User: A histidine sits in the middle of the site this nanobody is meant to bind, on a C-type lectin domain-containing protein from Poeciliinae. How does the binder meet it?

Target: MKTVTALLFFGAFLALNEAADPEVQPDDPVPDVIYQSADLMMSKISCPVGWSGFGNRCFRYFGTVKTWARAERHCLSLGAQLASVHSLLEHHQIQNLISESGGGDQETWIGASDAEENSFWFWSDGRVFQFTNWCSGQPDNLGAKQHCVLMNHSANKCWNDEQCTFNRPYVCVKKL

Starting nanobody: EVQLVESGGGLVQAGGSLRLSCVASGIGASVDFMAWYRQPPGNERDWVATILGGITLYADSVKGRFTVSRDNAKNTLYLQMNSLEPEDTATYYCWDLRRAIWGQGTLVTVSS

Backbone model:
Amino acid sequence: MKTVTALLFFGAFLALNEAADPEVQPDDPVPDVIYQSADLMMSKISCPVGWSGFGNRCFRYFGTVKTWARAERHCLSLGAQLASVHSLLEHHQIQNLISESGGGDQETWIGASDAEENSFWFWSDGRVFQFTNWCSGQPDNLGAKQHCVLMNHSANKCWNDEQCTFNRPYVCVKKL
Amino acid sequence: EVQLVESGGGLVQAGGSLRLSCVASGIGASVDFMAWYRQPPGNERDWVATILGGITLYADSVKGRFTVSRDNAKNTLYLQMNSLEPEDTATYYCWDLRRAIWGQGTLVTVSS
Repeated sequence: MKTVTALLFFGAFLALNEAADPEVQPDDPVPDVIYQSADLMMSKISCPVGWSGFGNRCFRYFGTVKTWARAERHCLSLGAQLASVHSLLEHHQIQNLISESGGGDQETWIGASDAEENSFWFWSDGRVFQFTNWCSGQPDNLGAKQHCVLMNHSANKCWNDEQCTFNRPYVCVKKL
Repeated sequence: EVQLVESGGGLVQAGGSLRLSCVASGIGASVDFMAWYRQPPGNERDWVATILGGITLYADSVKGRFTVSRDNAKNTLYLQMNSLEPEDTATYYCWDLRRAIWGQGTLVTVSS
């Protein structure tokens, strides 16, 4: 074995051949291996690459713009749905996710709609619609056409209802 | 039971500064995940700033003038408010993001 590398794991083994002599040890990225092989930590399944974990859910921002329905379809193709939000903590965690993903403070689709019956809001992921963070005076259903929900509206970055056919970036969510 | 008590409000002239404190007390109290909100007279509460562990977020109207910080040893959240404007007049509340509880509020009045 040509070999070999590494150094601080007491690991295994060497170089060799021409070396045919070799050892080192079992070496290597011991810190990485230790963290990776800490089996107690493996039960905390981390989110897939590109997704950020909050609580028991994984979230991802997409800066491409789509209508609400097309955004939901894209989330579904990834085994996800447009994000539901259930506390100020989650709201601010998603707000930070959008900023860290290059979205700045742009208005962003989340998974609520009342398109089936006005004023009856549903999360597309089926969770109970209870927590809200509406901006002052919202929802106002302007022109009787606003049936989907944005976050990051106004200086307070709260929620607004908007026409579902407008194009916005969006956040998907899926369970761990 | 965790309780939040704000202090440090008062009357200040435009251009001045104030530092607000929010002390968290009780078993399990911490200030790692906190927000500041304010309620101007006759208006609803507006978001001001949030701390999520090591991350800070600010509303547009206070960016560059206000700084949120904390002292974990004292379980105290701070809001440093500089370059105060009359529009900053409000009752300021801290909010525990994990426990979903408000403090009692402290009044800030900025005179022109």

Model: All structures and binding effects here are computed, and would take experiments to confirm. Numbering runs sequentially along each chain, not by an antibody scheme.

That histidine, target His92, lies on a helix, hydrogen bonded to binder Tyr37 and Thr50 and flanked by binder Trp47 and Leu52. To one side, CDR3 covers target Leu88 and Leu89. To the other, CDR2 rests against target Gln95 and Asn96.

User: How should the Leu52Asn variant rank against the starting design?

Model: Far below it in predicted binding. Leu52, in CDR2, lies against target His92 and Gln93, and with asparagine no reliable binding pose emerges. The polar amide probably makes a poor substitute for leucine's hydrophobic surface.

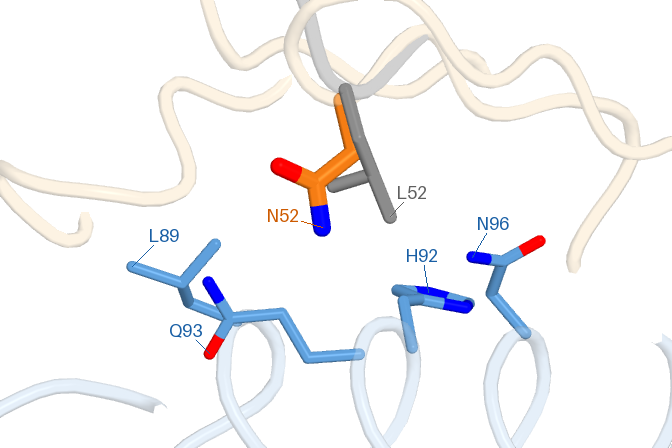
Leu52Asn is overlaid on the earlier pose, with the old side chain gray, the new one orange, and target Leu89, His92, Gln93 and Asn96 blue. Throughout, dashed lines are the polar contacts of just the one model drawn; the discussion ignores those that don't recur across predictions.

User: With Leu57Tyr/Ala59Lys/Leu97Asp, does the binder hold on any differently?

Model: Yes, it is predicted to lose much of its hold. Originally, Leu57 in CDR2 meets target Gln95 and Asn96, nearby Ala59 grazes target Ala155, and Leu97 in CDR3 covers target Leu88 and Leu89. The variant cannot be placed reliably. A charge against those leucines may be costly, but no swap is isolated.

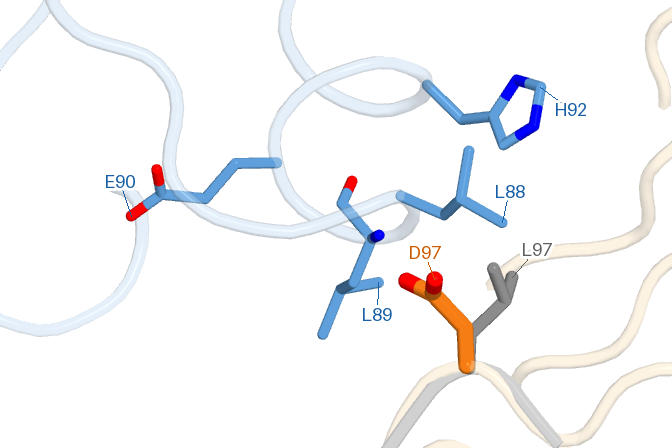
Leu97Asp is overlaid on the earlier pose beside target Leu88, Leu89, Glu90 and His92.

User: Does Leu57His improve recognition of the target?

Model: No, predicted recognition worsens greatly. Leucine's fit against target Gln95 and Asn96 gives way to an uncertain pose. A flat, polar ring may not follow that surface as a branched aliphatic chain does.

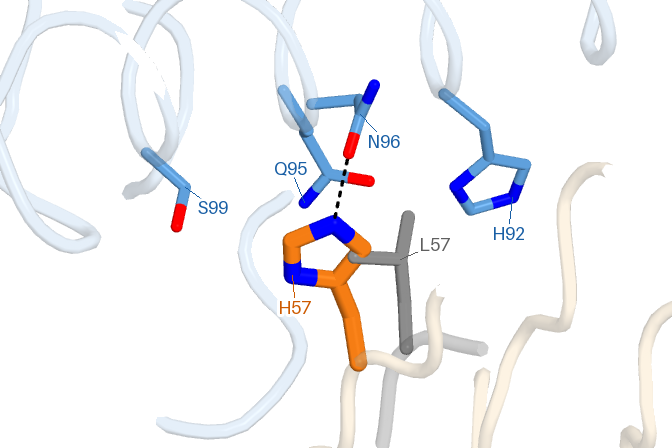
Leu57His is shown with target His92, Gln95, Asn96 and Ser99.

User: Is binding impaired by Leu57Phe?

Model: Yes, severely, according to the prediction. Phenylalanine is hydrophobic like the leucine facing target Gln95 and Asn96, yet the variant has no dependable pose. That suggests size and shape matter here too.

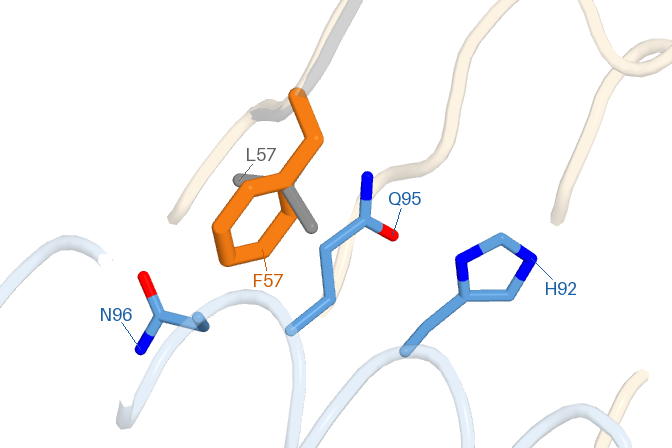
Leu57Phe is overlaid on the earlier pose near target His92, Gln95 and Asn96.

User: How does Phe33Met/Thr50Leu/Leu57Ser change affinity?

Model: It is expected to lower it sharply. Phe33, in CDR1, only brushes target Leu89, whereas Thr50, in CDR2, hydrogen bonds to target His92. Leucine cannot make that bond, and serine offers less packing surface than binder Leu57. The pose is unresolved, and any of the swaps could contribute.

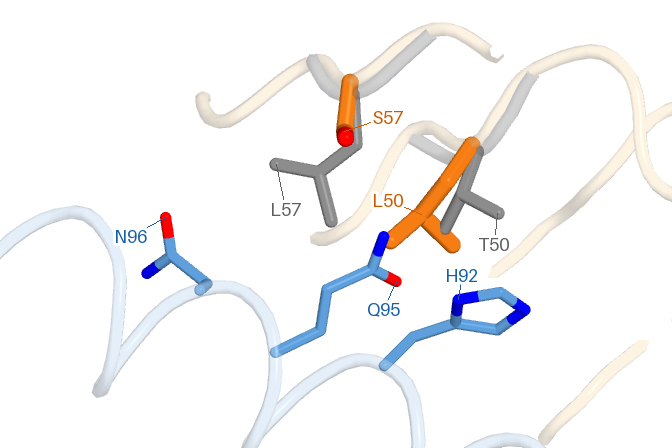
Leu57Ser and Thr50Leu are overlaid on the earlier pose by target His92, Gln95 and Asn96.

User: Would Leu97Val hurt the binder's grip?

Model: Yes, the modelled grip is much weaker, with no clear docking arrangement. Valine is still hydrophobic but a carbon shorter, so it may fail to reach target Leu88 and Leu89 as leucine does.

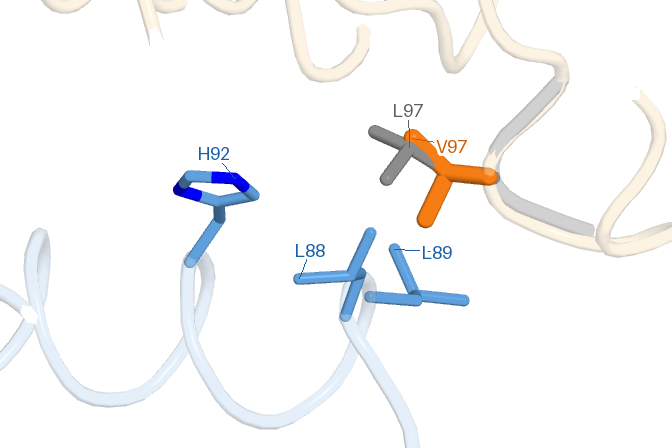
Leu97Val is overlaid on the earlier pose beside target Leu88, Leu89 and His92.

User: Where does Val31Thr/Leu52Gly/Arg99Asn rank against the best design so far?

Model: Far lower in predicted binding, so the starting design stays. Val31 in CDR1 and Arg99 in CDR3 have no persistent contacts, while glycine removes the side chain lying on target His92 and Gln93. That loss is the likeliest cause, though the swaps come together and the new pose is uncertain.

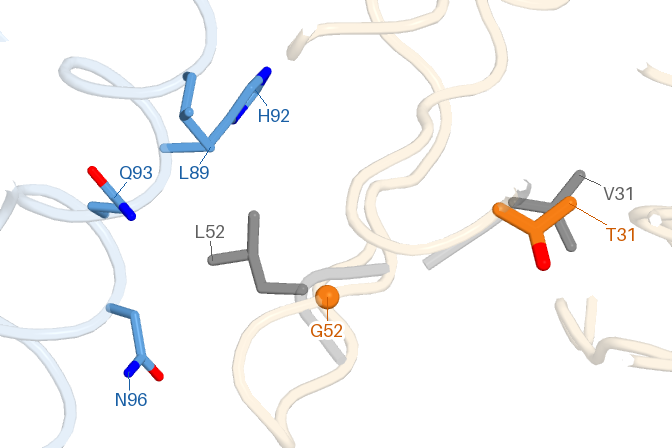
Leu52Gly and Val31Thr are overlaid on the earlier pose with target Leu89, His92, Gln93 and Asn96.

User: If we swap in Ile55Gly, does the hold change?

Model: Not really; it is predicted to be about the same, and the swap is not carried forward. Ile55, in CDR2, leans on target Asn96, which glycine hardly reaches. Binder Leu52 picks up contact with that asparagine, perhaps compensating.

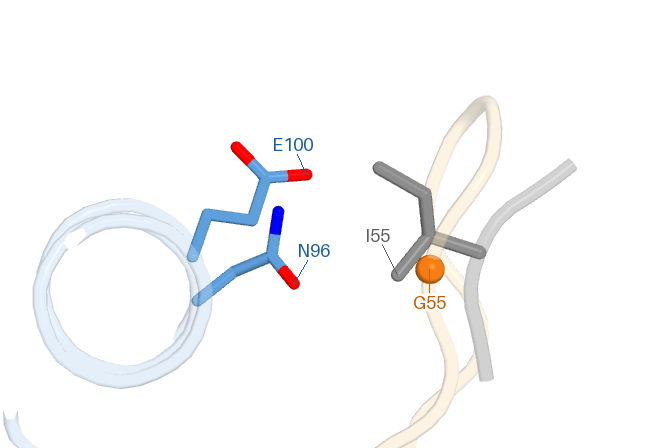
Ile55Gly is shown with target Asn96 and Glu100.

User: Does Leu97Arg give better recognition?

Model: No, computed recognition is far worse. A long, charged side chain replaces the leucine nestled against target Leu88 and Leu89, and no convincing pose remains. Together with the valine result, this suggests the patch needs both nonpolar character and suitable reach.

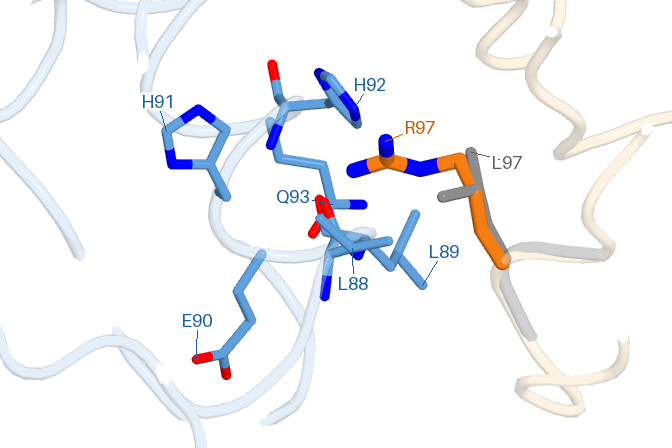
Leu97Arg is overlaid on the earlier pose along target residues Leu88 through Gln93.

User: Is binding impaired by Val31Thr/Phe33Tyr/Ala100Asp?

Model: Not at all; predicted binding is enhanced, and this becomes the best design so far. Tyr33 settles against target Leu89, which phenylalanine only skims. The binder also shifts, adding a backbone hydrogen bond between its Trp47 and target Asn156, and bringing its Leu97 against target His92. Neither Thr31 in CDR1 nor Asp100 in CDR3 makes lasting contact, like the residues they replace. Tyrosine is a plausible contributor, but the gain belongs to the set.

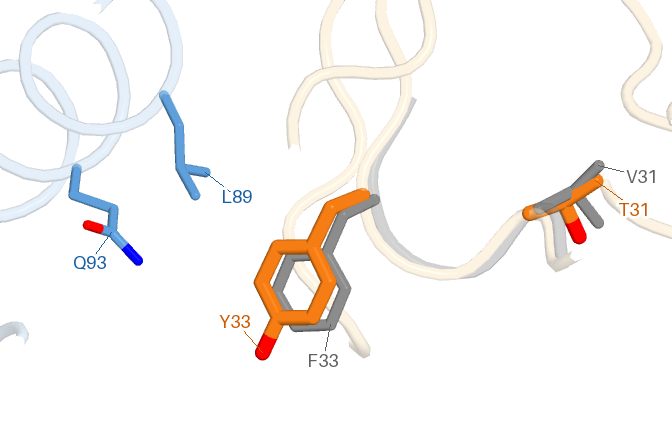
Phe33Tyr and Val31Thr are shown with target Leu89 and Gln93, the old binder overlaid on the new pose.

User: On that design, what does Tyr33Phe/Thr50Tyr/Trp95Tyr do to affinity?

Model: Predicted affinity drops steeply, and the binder's placement becomes unclear. The variant undoes the tyrosine at target Leu89, puts a bulky ring where threonine bonds to target His92, and shrinks the CDR3 ring on target Leu88. Crowding at the histidine is possible, but the effects cannot be separated.

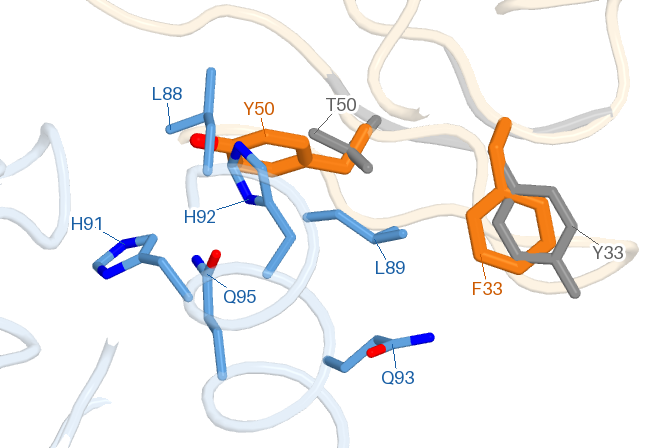
Tyr33Phe and Thr50Tyr are overlaid on the earlier pose near target Leu88, Leu89, His92 and Gln95.

User: Would Leu57Val loosen the grip?

Model: Yes, it is expected to weaken binding greatly. Leucine spans target Gln95 and Asn96, but valine only grazes the latter, and binder Ile55 loses its packing there too. Shortening this side chain seems to unsettle its CDR2 neighbor.

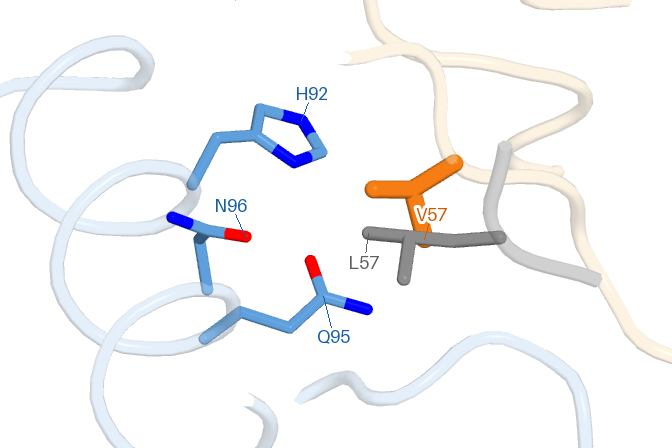
Leu57Val is shown with target His92, Gln95 and Asn96.

User: How does Leu52Thr/Leu57Gln/Arg98Leu compare with the best design so far?

Model: It ranks far below in computed binding. Beforehand, binder Leu52 and Leu57 together cover target His92, Gln93, Gln95 and Asn96, while Arg98 in CDR3 just reaches target Leu89. The variant has no trustworthy pose. Although that stretch of helix is polar, the leucines may fit it better than polar replacements do; no single swap can be blamed.

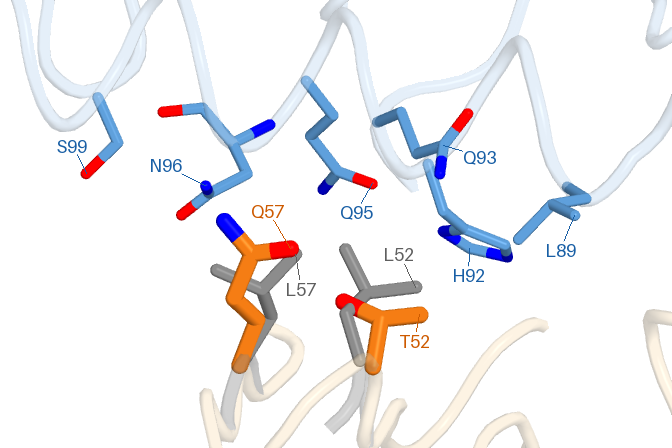
Leu57Gln and Leu52Thr are overlaid on the earlier pose by target His92, Gln93, Gln95 and Asn96.

User: Does the binder hold on differently with Thr50Leu alone?

Model: Yes, its predicted hold is far poorer, with no settled pose. Threonine both touches target His92 and hydrogen bonds to it. Leucine lacks the hydroxyl and takes more room, so lost bonding, crowding or both could be responsible.

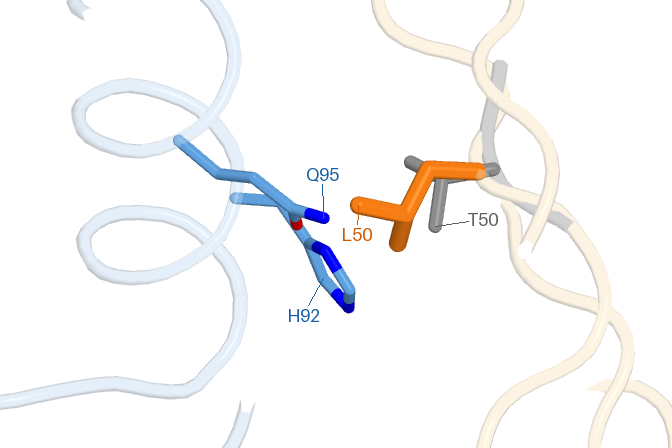
Thr50Leu is overlaid on the earlier pose beside target His92 and Gln95.

User: Does Thr50Gln/Leu52Val/Leu57Ile improve recognition?

Model: No, modelled recognition deteriorates badly. These CDR2 residues line the target helix from His92 to Asn96, and their replacements yield no reliable arrangement. Each swap keeps the broad chemistry but alters length or branching, which suggests a need for close fit without showing which matters most.

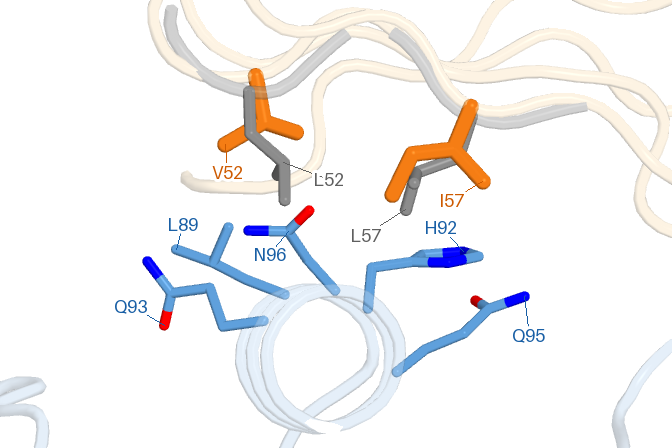
Leu52Val and Leu57Ile are overlaid on the earlier pose with target His92, Gln93, Gln95 and Asn96.

User: Does Trp95Val impair binding?

Model: No, binding is predicted to improve, and the swap is kept. Trp95, in CDR3, rests on target Leu88, whereas valine makes no consistent contact. A salt bridge between binder Lys63 and target Asp105 also disappears. These contact changes do not explain the gain.

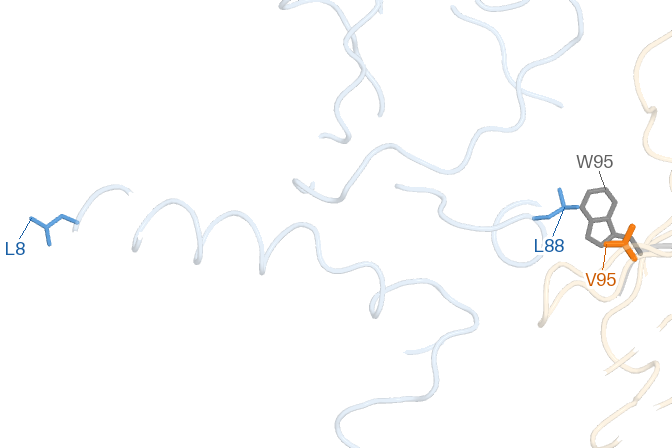
Trp95Val is shown with target Leu8 and Leu88.

User: Which design is best overall?

Model: The one carrying Val31Thr/Phe33Tyr/Trp95Val/Ala100Asp. It is predicted to bind far better than the start, and its interface is modelled with confidence.

Final nanobody: EVQLVESGGGLVQAGGSLRLSCVASGIGASTDYMAWYRQPPGNERDWVATILGGITLYADSVKGRFTVSRDNAKNTLYLQMNSLEPEDTATYYCVDLRRDIWGQGTLVTVSS

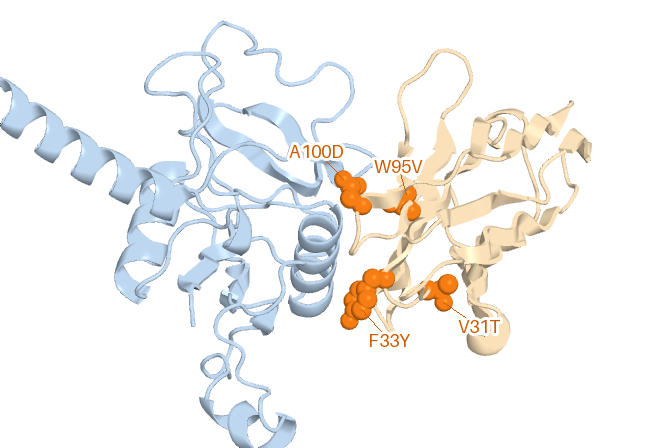
The final complex has the target in pale blue and the binder in pale orange, with side chains that differ from the start as orange spheres.

User: What does this target want from a binder?

Model: The predictions favor a close fit around target His92: hydrogen bonds from binder Tyr37 and a small, hydroxyl-bearing Thr50, surrounded by binder Trp47, Leu52 and Leu97. Target Leu88 and Leu89 suit aromatic and aliphatic partners, supplied by binder Tyr33, Tyr37 and Leu97, while binder Leu57 covers target Asn96.

Away from the helix, framework residues Asp46 and Trp47 hydrogen bond to target Asn156, and binder Asp60 forms a salt bridge with target Lys157, though it also lies near the like-charged target Asp105. No variant tests these binder residues or Tyr37.

The predictions favor keeping leucine at binder positions 52, 57 and 97, and threonine at 50. Side-chain bulk appears dispensable at 55, and valine is preferred to tryptophan at 95. They argue against a small polar residue at 52, rings at 57, a charge at 97 and extra bulk at 50, and even against the mild shortening of leucine to valine at 57 or 97.